# An antibody Fv against a HIT family protein: interface review

Target, a HIT family protein: MNCPFCTLPKERIVLSNSFGLVIRDGYPISPGHTLVIPHRHIGSFFELEPDERDSLFLLLEESKRGLDKEFQPDGYNIGINDGPSAGQTVPHLHIHLIPRYKYDQEDPRDGVRWIIPEKAKYWTS

Starting Fv: VH: EVQLQQSGPELVKPGASVKMSCKASGYTFTSNLSNWVKQSHGKSLEWIGRINLFNDKTFYNQKFKGKATLTVDKSSRTAHMELRSLTSADSALYFCVRTSTFDSFAMNYWGQGTTVTVSS VL: DILLTQSPAILSVSPGERVSFSCRASQSVGMSLHWYQQRTNGSPRLVIKYISMLMSGIPSRFSGSGSGTDFTLSINSVESEDIADYYCQQNYDDPYTFGGGTKLEIK

The predicted pose of the binder on its target:
């Protein structure tokens, strides 16, 4: 099975450095939804070498700067689906950078908790 | 391939205004951001500002606030720049510049430039 | 405003030589440093984005490097079609700014 992140067209790549690259998500859930991806074909964040991890975080910072200029989002969710049980569908690590906008959700509280919806809410109103 | 076509050269008198246009063909590869750049004496490059072609939001270099006004015709996705109260210092080559669809930051597509000459 | 200082103002070299263009920023610009080529009577052309990412259609003899405040554009073996002005540009902060340029001449 071919990895879509190992064979990205050059024109899709927003920026890259020694250890990683940035693209816009092909199925964005918000305007500007972005992926930060290591060059090396590895499935897990925990397989990253320290200099790979540092390079990916620099790309994340640069990506946010560009997204701020184009979209002026009100916040971000940053996340990784690490492994099949966490919903990883492409077995090549990708960090989601998801711009958020006022009123894009009725109640945005504790957004990451909603990966398990029945346990997300710990407040009563 | 993306082509940015700018309006033709302008010869104008001091105190007048000029409005120039920039239209893209083949827009599948440009983002919503349109930038404008002034080139004086054929060398010095200055960023004037940018406009988002979808929501009309503008950001100006403070140096050009009051001098330049960026607008967009949403139906044709044509960007416009108006320069007002022209002086000889405004004589220059003016570029429109767009970024690619997936890279809103790197200025990849440059028009041919519009020459403005202010003479008395 | 972030000042970009390019040196030297003029590079004069023989065909086949390696050349390097210097760009120094008055403060860190992260990865947001780009290089443009402008031939006589032409529009600027993006040759390298984000320090080192070579654009499609640009010959592999071009490369970029640097970090923080010090950046270099290099041409490994200069050819006559490389005669142009070269500019660095940052968009780390508004306003975007350009260096003053370096002219490449062939002896």
């Amino acid at each position: 099975m071919n990895c879509p992140f190992c064979t990205l067209p050059k024109e899709r790549i927003v920026l890259s450095n020694s250890f990683g690259l940035v693209i816009r998500d092909g199925y964005p859930i918000s305007p500007g939804h972005t992926l930060v991806i290591p060059h090396r074909h590895i499935g897990s964040f925990f397989e990253l070498e320290p200099d790979e991890r540092d390079s990916l975080f620099l790309l994340l910072e640069e990506s946010k700067r560009g997204l701020d200029k184009e979209f002026q989002p009100d916040g971000y969710n940053i996340g990784i689906n690490d492994g099949p049980s966490a919903g990883q569908t492409v077995p090549h690590l990708h960090i989601h950078l998801i711009p958020r906008y006022k009123y894009d959700q009725e109640d945005p509280r504790d957004g990451v908790r909603w990966i398990i919806p029945e346990k997300a809410k710990y407040w009563t109103s | 391939e993306v082509q940015l076509q700018q309006s033709g050269p302008e010869l104008v008198k001091p105190g007048a205004s000029v409005k120039m246009s920039c239209k893209a063909s083949g827009y599948t590869f440009t983002s919503n951001l349109s930038n404008w750049v002034k080139q004086s004496h054929g060398k010095s490059l200055e960023w004037i500002g940018r406009i988002n072609l979808f929501n009309d939001k503008t950001f100006y270099n403070q140096k050009f606030k009051g001098k330049a006004t960026l607008t967009v015709d949403k139906s044709s996705r044509t960007a416009h720049m108006e320069l007002r109260s022209l002086t000889s210092a405004d004589s220059a080559l003016y570029f429109c510049v767009r970024t690619s669809t997936f890279d809103s930051f790197a200025m990849n597509y440059w028009g041919q430039g519009t020459t403005v000459t202010v003479s008395s | 405003d972030i000042l970009l200082t390019q040196s030297p103002a003029i590079l004069s070299v023989s065909p086949g030589e390696r050349v390097s263009f210097s760009c120094r920023a008055s403060q860190s610009v992260g990865m947001s440093l780009h290089w443009y080529q402008q031939r006589t009577n032409g529009s600027p052309r993006l040759v390298i984005k984000y320090i080192s990412m070579l654009m499609s259609g640009i010959p592999s003899r071009f490369s970029g490097s640097g970090s923080g405040t010090d950046f270099t554009l290099s041409i490994n073996s200069v050819e006559s079609e490389d005669i142009a002005d070269y500019y660095c540009q940052q968009n780390y902060d508004d306003p975007y700014t350009f260096g003053g340029g370096t002219k490449l001449e062939i002896k």

The site centred on a target helix carrying Glu62, Arg65, Gly66, Lys69, Glu70 and Phe71, with Gln72 just beyond it. Neighbouring target strands supplied Val14, Leu15 and Arg24. The heavy chain lay toward target Glu70, and the light chain toward target Leu15 and Glu62.

All structures and changes in binding described here were computed, not measured. Numbering is sequential along each chain. Each variant was built from and compared with the reference, meaning the best design up to that point.

## Light CDR2 and heavy CDR1

Light p.Met55Glu, in CDR2, ranked far lower than the starting reference. The methionine had only grazed target Lys10. A glutamate might seem a natural partner for that lysine, but the variant could not be placed reliably on the target, and so faint a contact did not explain the loss.

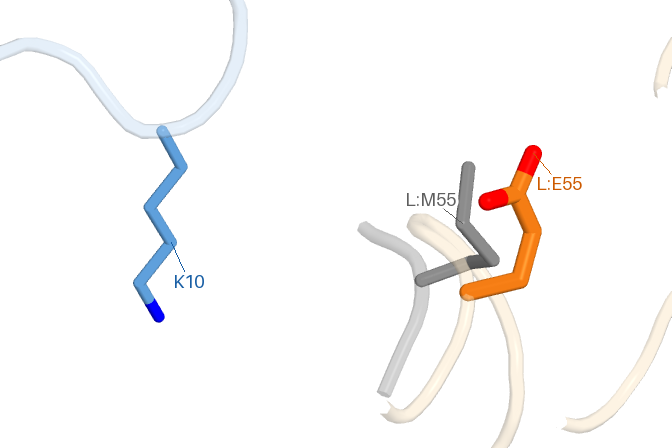
Light p.Met55Glu beside target Lys10, with the old side chain in gray, the new one in orange and the target in blue. Here and below, any dashes link polar atoms that lie close in one sampled model; the text goes by what most predictions agree on, which may be fewer bonds.

With light p.Tyr50Trp, also in CDR2, predicted affinity decreased sharply. The tyrosine had rested against target Val14 and Leu15, whereas the tryptophan variant had no dependable binding arrangement. The larger ring may not have fitted against the strand.

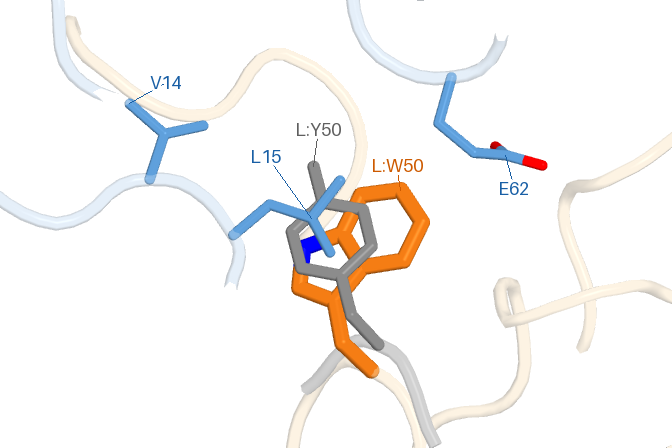
Light p.Tyr50Trp with target Val14, Leu15 and Glu62.

Heavy p.Asn32Met / light p.Lys49Phe came out far behind in the prediction. Heavy Asn32, in CDR1, had scarcely reached target Glu70, while light Lys49, a framework residue, had hydrogen-bonded to the backbone of target Ile13 and Val14. Phenylalanine cannot make those bonds, which offered a plausible cause, but the new complex was uncertain and neither mutation was tried alone.

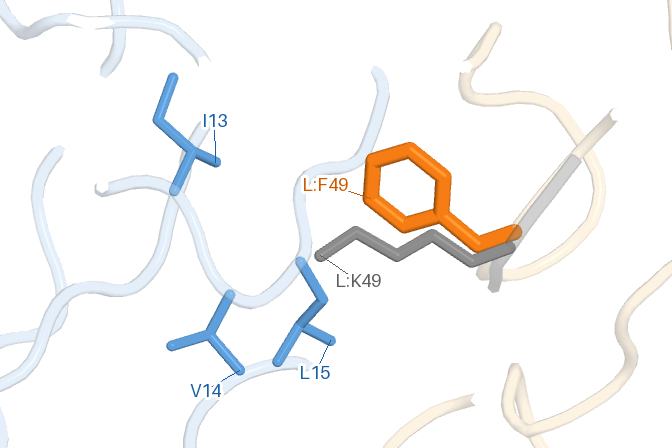
Light p.Lys49Phe, laid onto the reference pose, with target Ile13, Val14 and Leu15.

Heavy p.Asn32Arg ranked higher and became the reference. Where asparagine had made only marginal contact, arginine lay against target Glu70 and Phe71 and formed a salt bridge with the glutamate. Its length and positive charge probably both suited this end of the helix. Elsewhere, target Arg65 gained a salt bridge with light Asp93 and a hydrogen bond to the backbone of light Tyr92, while light Asp94 lost its salt bridge with target Lys69.

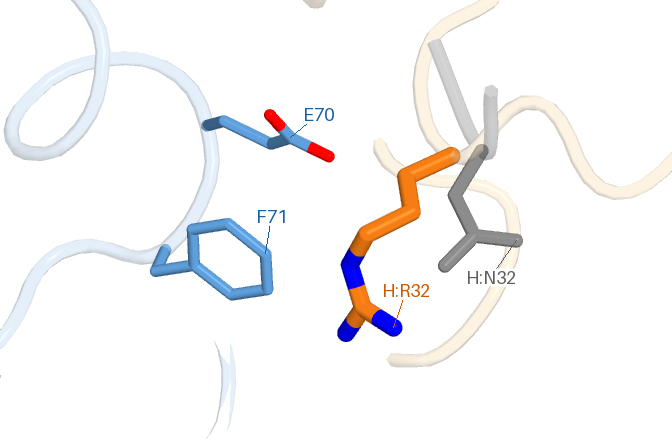
Heavy p.Asn32Arg with target Glu70 and Phe71.

## The CDR3 and CDR1 loops along the helix

Heavy p.Phe105Val, in CDR3, increased predicted affinity and was carried forward. Phenylalanine had covered target Gly66 and Lys69; valine kept only the lysine contact. Heavy Ser104 now settled against target Gly66, and light Tyr96 against target Lys69, suggesting that a smaller side chain let its neighbours approach the helix. The gain came despite the loss of the newly made bonds to target Arg65 and the bond from light Lys49 to target Ile13.

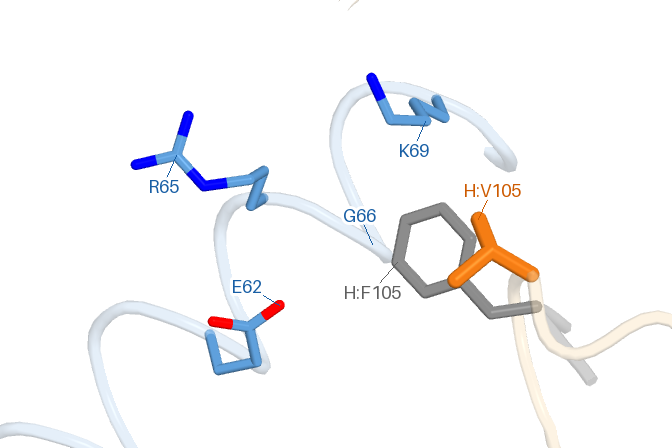
Heavy p.Phe105Val with target Glu62, Arg65, Gly66 and Lys69.

Heavy p.Arg32Phe / light p.Gly30Ser, which changed both CDR1 loops, ranked lower and was dropped. Phenylalanine merely brushed target Glu70, giving up the salt bridge and the contact with target Phe71. The serine gained a hydrogen bond to target Glu62, although light Tyr92 lost its bond to target Arg65. Removing the arginine was the likelier cause, given its earlier benefit, but the serine's effect was not isolated.

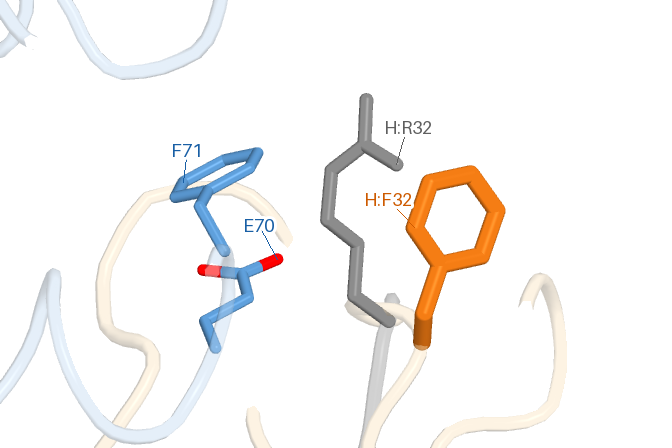
Heavy p.Arg32Phe with target Glu70 and Phe71.

Heavy p.Phe102Tyr / light p.Asn91Ser, which changed both CDR3 loops, came out ahead in the prediction, and both mutations entered the reference. The tyrosine kept phenylalanine's contact with target Arg24 and added a hydrogen bond to it, through its own backbone rather than the new hydroxyl. Light residue 91 stayed at the fringe of the helix before and after.

New hydrogen bonds also linked heavy Ser104 to the backbone of target Gly66, and the backbone of light Ser32 to target Glu62. Light Met31 left target Leu15, and light Tyr92 lost its bond to target Arg65. A small reseating of the loops may have produced the gain, which could not be assigned to either mutation alone.

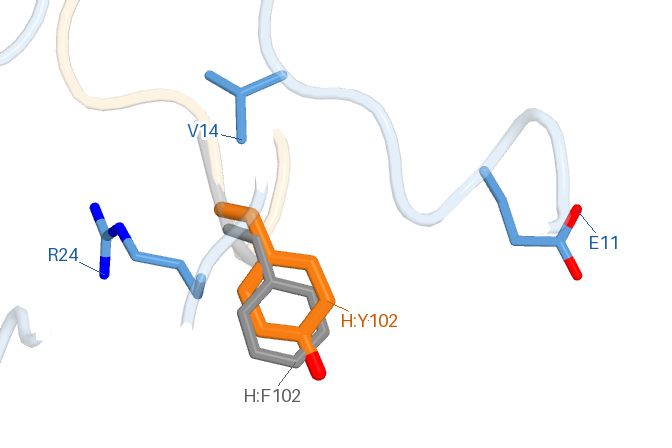
Heavy p.Phe102Tyr with target Glu11, Val14 and Arg24.

For light p.Met31Ile / p.Ser32Tyr, in CDR1, predicted affinity decreased greatly. The methionine had stretched across target Leu58, Leu59 and Glu62, and the serine had bonded to that glutamate through both side chain and backbone. No trustworthy complex emerged for the variant. A branched residue beside a bulky ring may have crowded this close approach, though either alone could have been responsible.

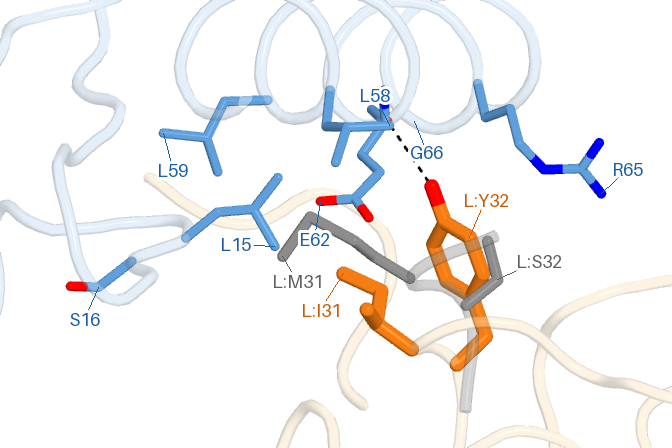
Light p.Met31Ile / p.Ser32Tyr with target residues including Leu15, Leu58, Leu59 and Glu62.

## Around target Lys69 and the adjoining strands

Heavy p.Arg50Leu / p.Ser104Ile, in CDR2 and CDR3 respectively, ranked far lower. The serine had hydrogen-bonded to target Arg24, Glu70 and the Gly66 backbone; isoleucine retained only a nonpolar contact with the glycine. Leucine largely gave up the arginine's contact with target Lys69. Among other shifts, heavy Tyr102 lost its bond to target Arg24, and heavy Asp103 left target Val14. Dismantling the serine's polar network was probably costly, but the leucine may have contributed too.

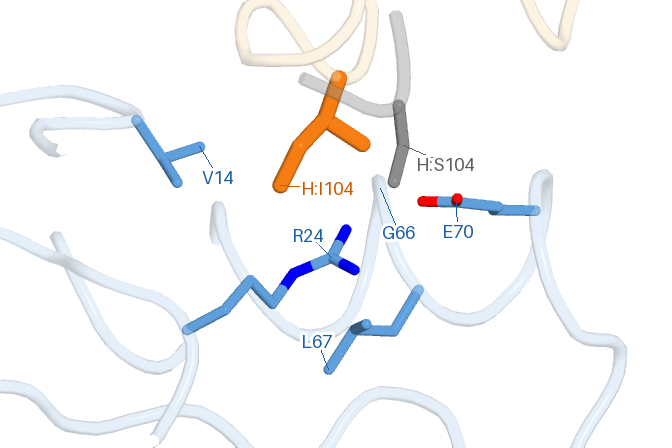
Heavy p.Ser104Ile with target Val14, Arg24, Gly66, Leu67 and Glu70.

Light p.Asp94Ala, in CDR3, fell far behind in the prediction. The aspartate's salt bridge with target Lys69 was present again in the reference, and with alanine the Fv's placement became uncertain. The negative charge appeared valuable here, even though an earlier design had advanced without that bridge in its model.

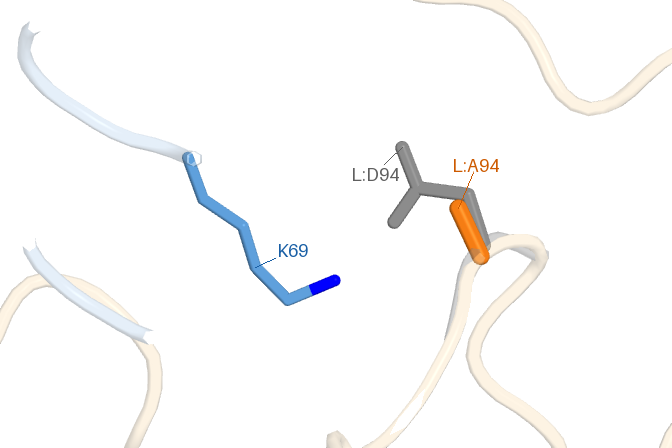
Light p.Asp94Ala, laid onto the reference pose, with target Lys69.

Heavy p.Arg50Lys caused a large decrease in predicted affinity. Arginine had lain against target Lys69 despite their like charges, whereas lysine hardly reached it. The backbones of light Ser91 and Tyr92 picked up bonds to target Lys69, while light Ser32 lost its backbone bond to target Glu62. Since the charge was preserved, arginine's reach or flat end group probably mattered, a reading also consistent with the leucine variant.

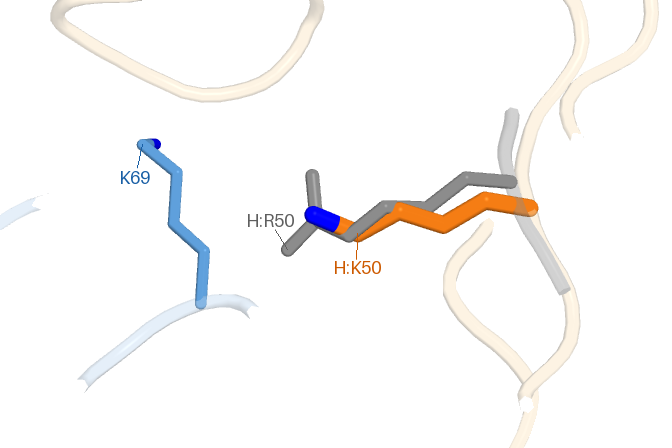
Heavy p.Arg50Lys with target Lys69.

Heavy p.Phe59Tyr / light p.Lys49Leu ranked far below the reference. The tyrosine, in CDR2, stayed against target Gln72 and added a hydrogen bond to it, but leucine could not keep the lysine's bond to the backbone of target Val14. Heavy Tyr102 also parted from target Arg24, and heavy Val105 from target Lys69. Both variants that replaced light Lys49 fared badly, which implicated that lysine without isolating it.

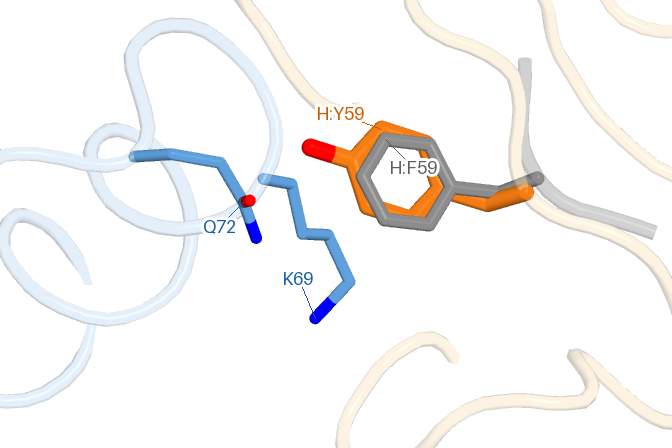
Heavy p.Phe59Tyr with target Lys69 and Gln72.

With light p.Asp94Arg, predicted affinity decreased steeply. The mutation replaced the salt-bridge partner of target Lys69 with a positive charge, and the complex could not be modelled with confidence. Repulsion may have played a part, but alanine had also done poorly, so loss of the carboxylate was the simpler shared explanation.

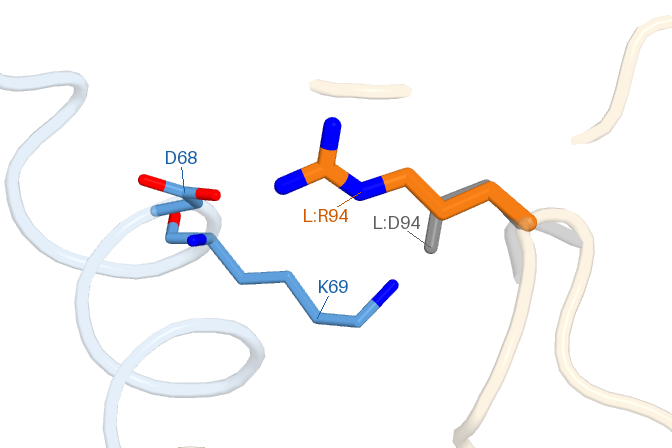
Light p.Asp94Arg, laid onto the reference pose, with target Asp68 and Lys69.

Light p.Tyr50Val came out far behind in the prediction. In this reference the tyrosine spanned target Leu15 and Glu62, while valine reached only the leucine. Further away, heavy Tyr102 and Ser104 lost their hydrogen bonds to target Arg24. Together with the tryptophan result, this suggested that tyrosine was about the size needed between strand and helix.

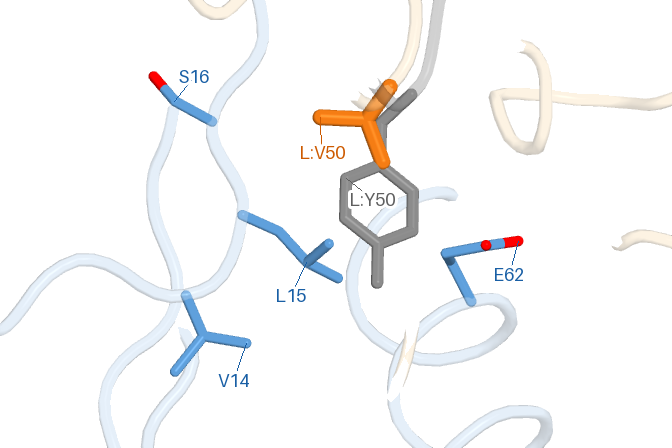
Light p.Tyr50Val with target Val14, Leu15, Ser16 and Glu62.

## The interface as a whole

The best design combined heavy p.Asn32Arg / p.Phe102Tyr / p.Phe105Val with light p.Asn91Ser. It ranked far higher than the starting Fv, and its interface was predicted with confidence.

Final Fv: VH: EVQLQQSGPELVKPGASVKMSCKASGYTFTSRLSNWVKQSHGKSLEWIGRINLFNDKTFYNQKFKGKATLTVDKSSRTAHMELRSLTSADSALYFCVRTSTYDSVAMNYWGQGTTVTVSS VL: DILLTQSPAILSVSPGERVSFSCRASQSVGMSLHWYQQRTNGSPRLVIKYISMLMSGIPSRFSGSGSGTDFTLSINSVESEDIADYYCQQSYDDPYTFGGGTKLEIK

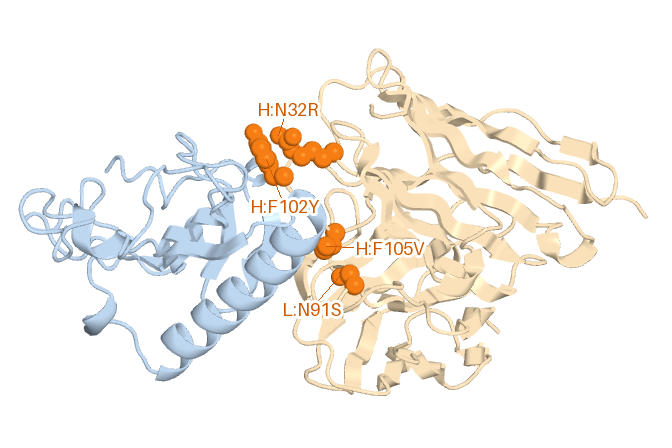
The final complex, with the target in pale blue, the Fv in pale orange and the side chains that differ from the start as orange spheres.

On the heavy chain, the predictions favored a long, positive side chain at position 32, facing target Glu70 and Phe71, and a compact valine over phenylalanine at position 105. These were the gains traceable to single mutations. Heavy Tyr102 and light Ser91 were favored as a pair. Around target Lys69, the preference was for an acid at light 94 and arginine at heavy 50, despite the latter's apparent charge conflict. Tyrosine was preferred at light 50, against target Leu15.

Less directly, the paired mutations supported keeping small polar residues at heavy 104 and light 32, a flexible hydrophobic one at light 31, and a hydrogen-bond donor at light 49 for the target's strand backbone.

The predictions argued against swapping those polar residues for bulky or hydrophobic ones, enlarging or shrinking light Tyr50, removing the charge of light Asp94, or placing glutamate at light 55. They favored keeping the established contacts around target Arg24, Glu62, Lys69 and Glu70 over trading them for a new hydrogen bond at the edge of the site.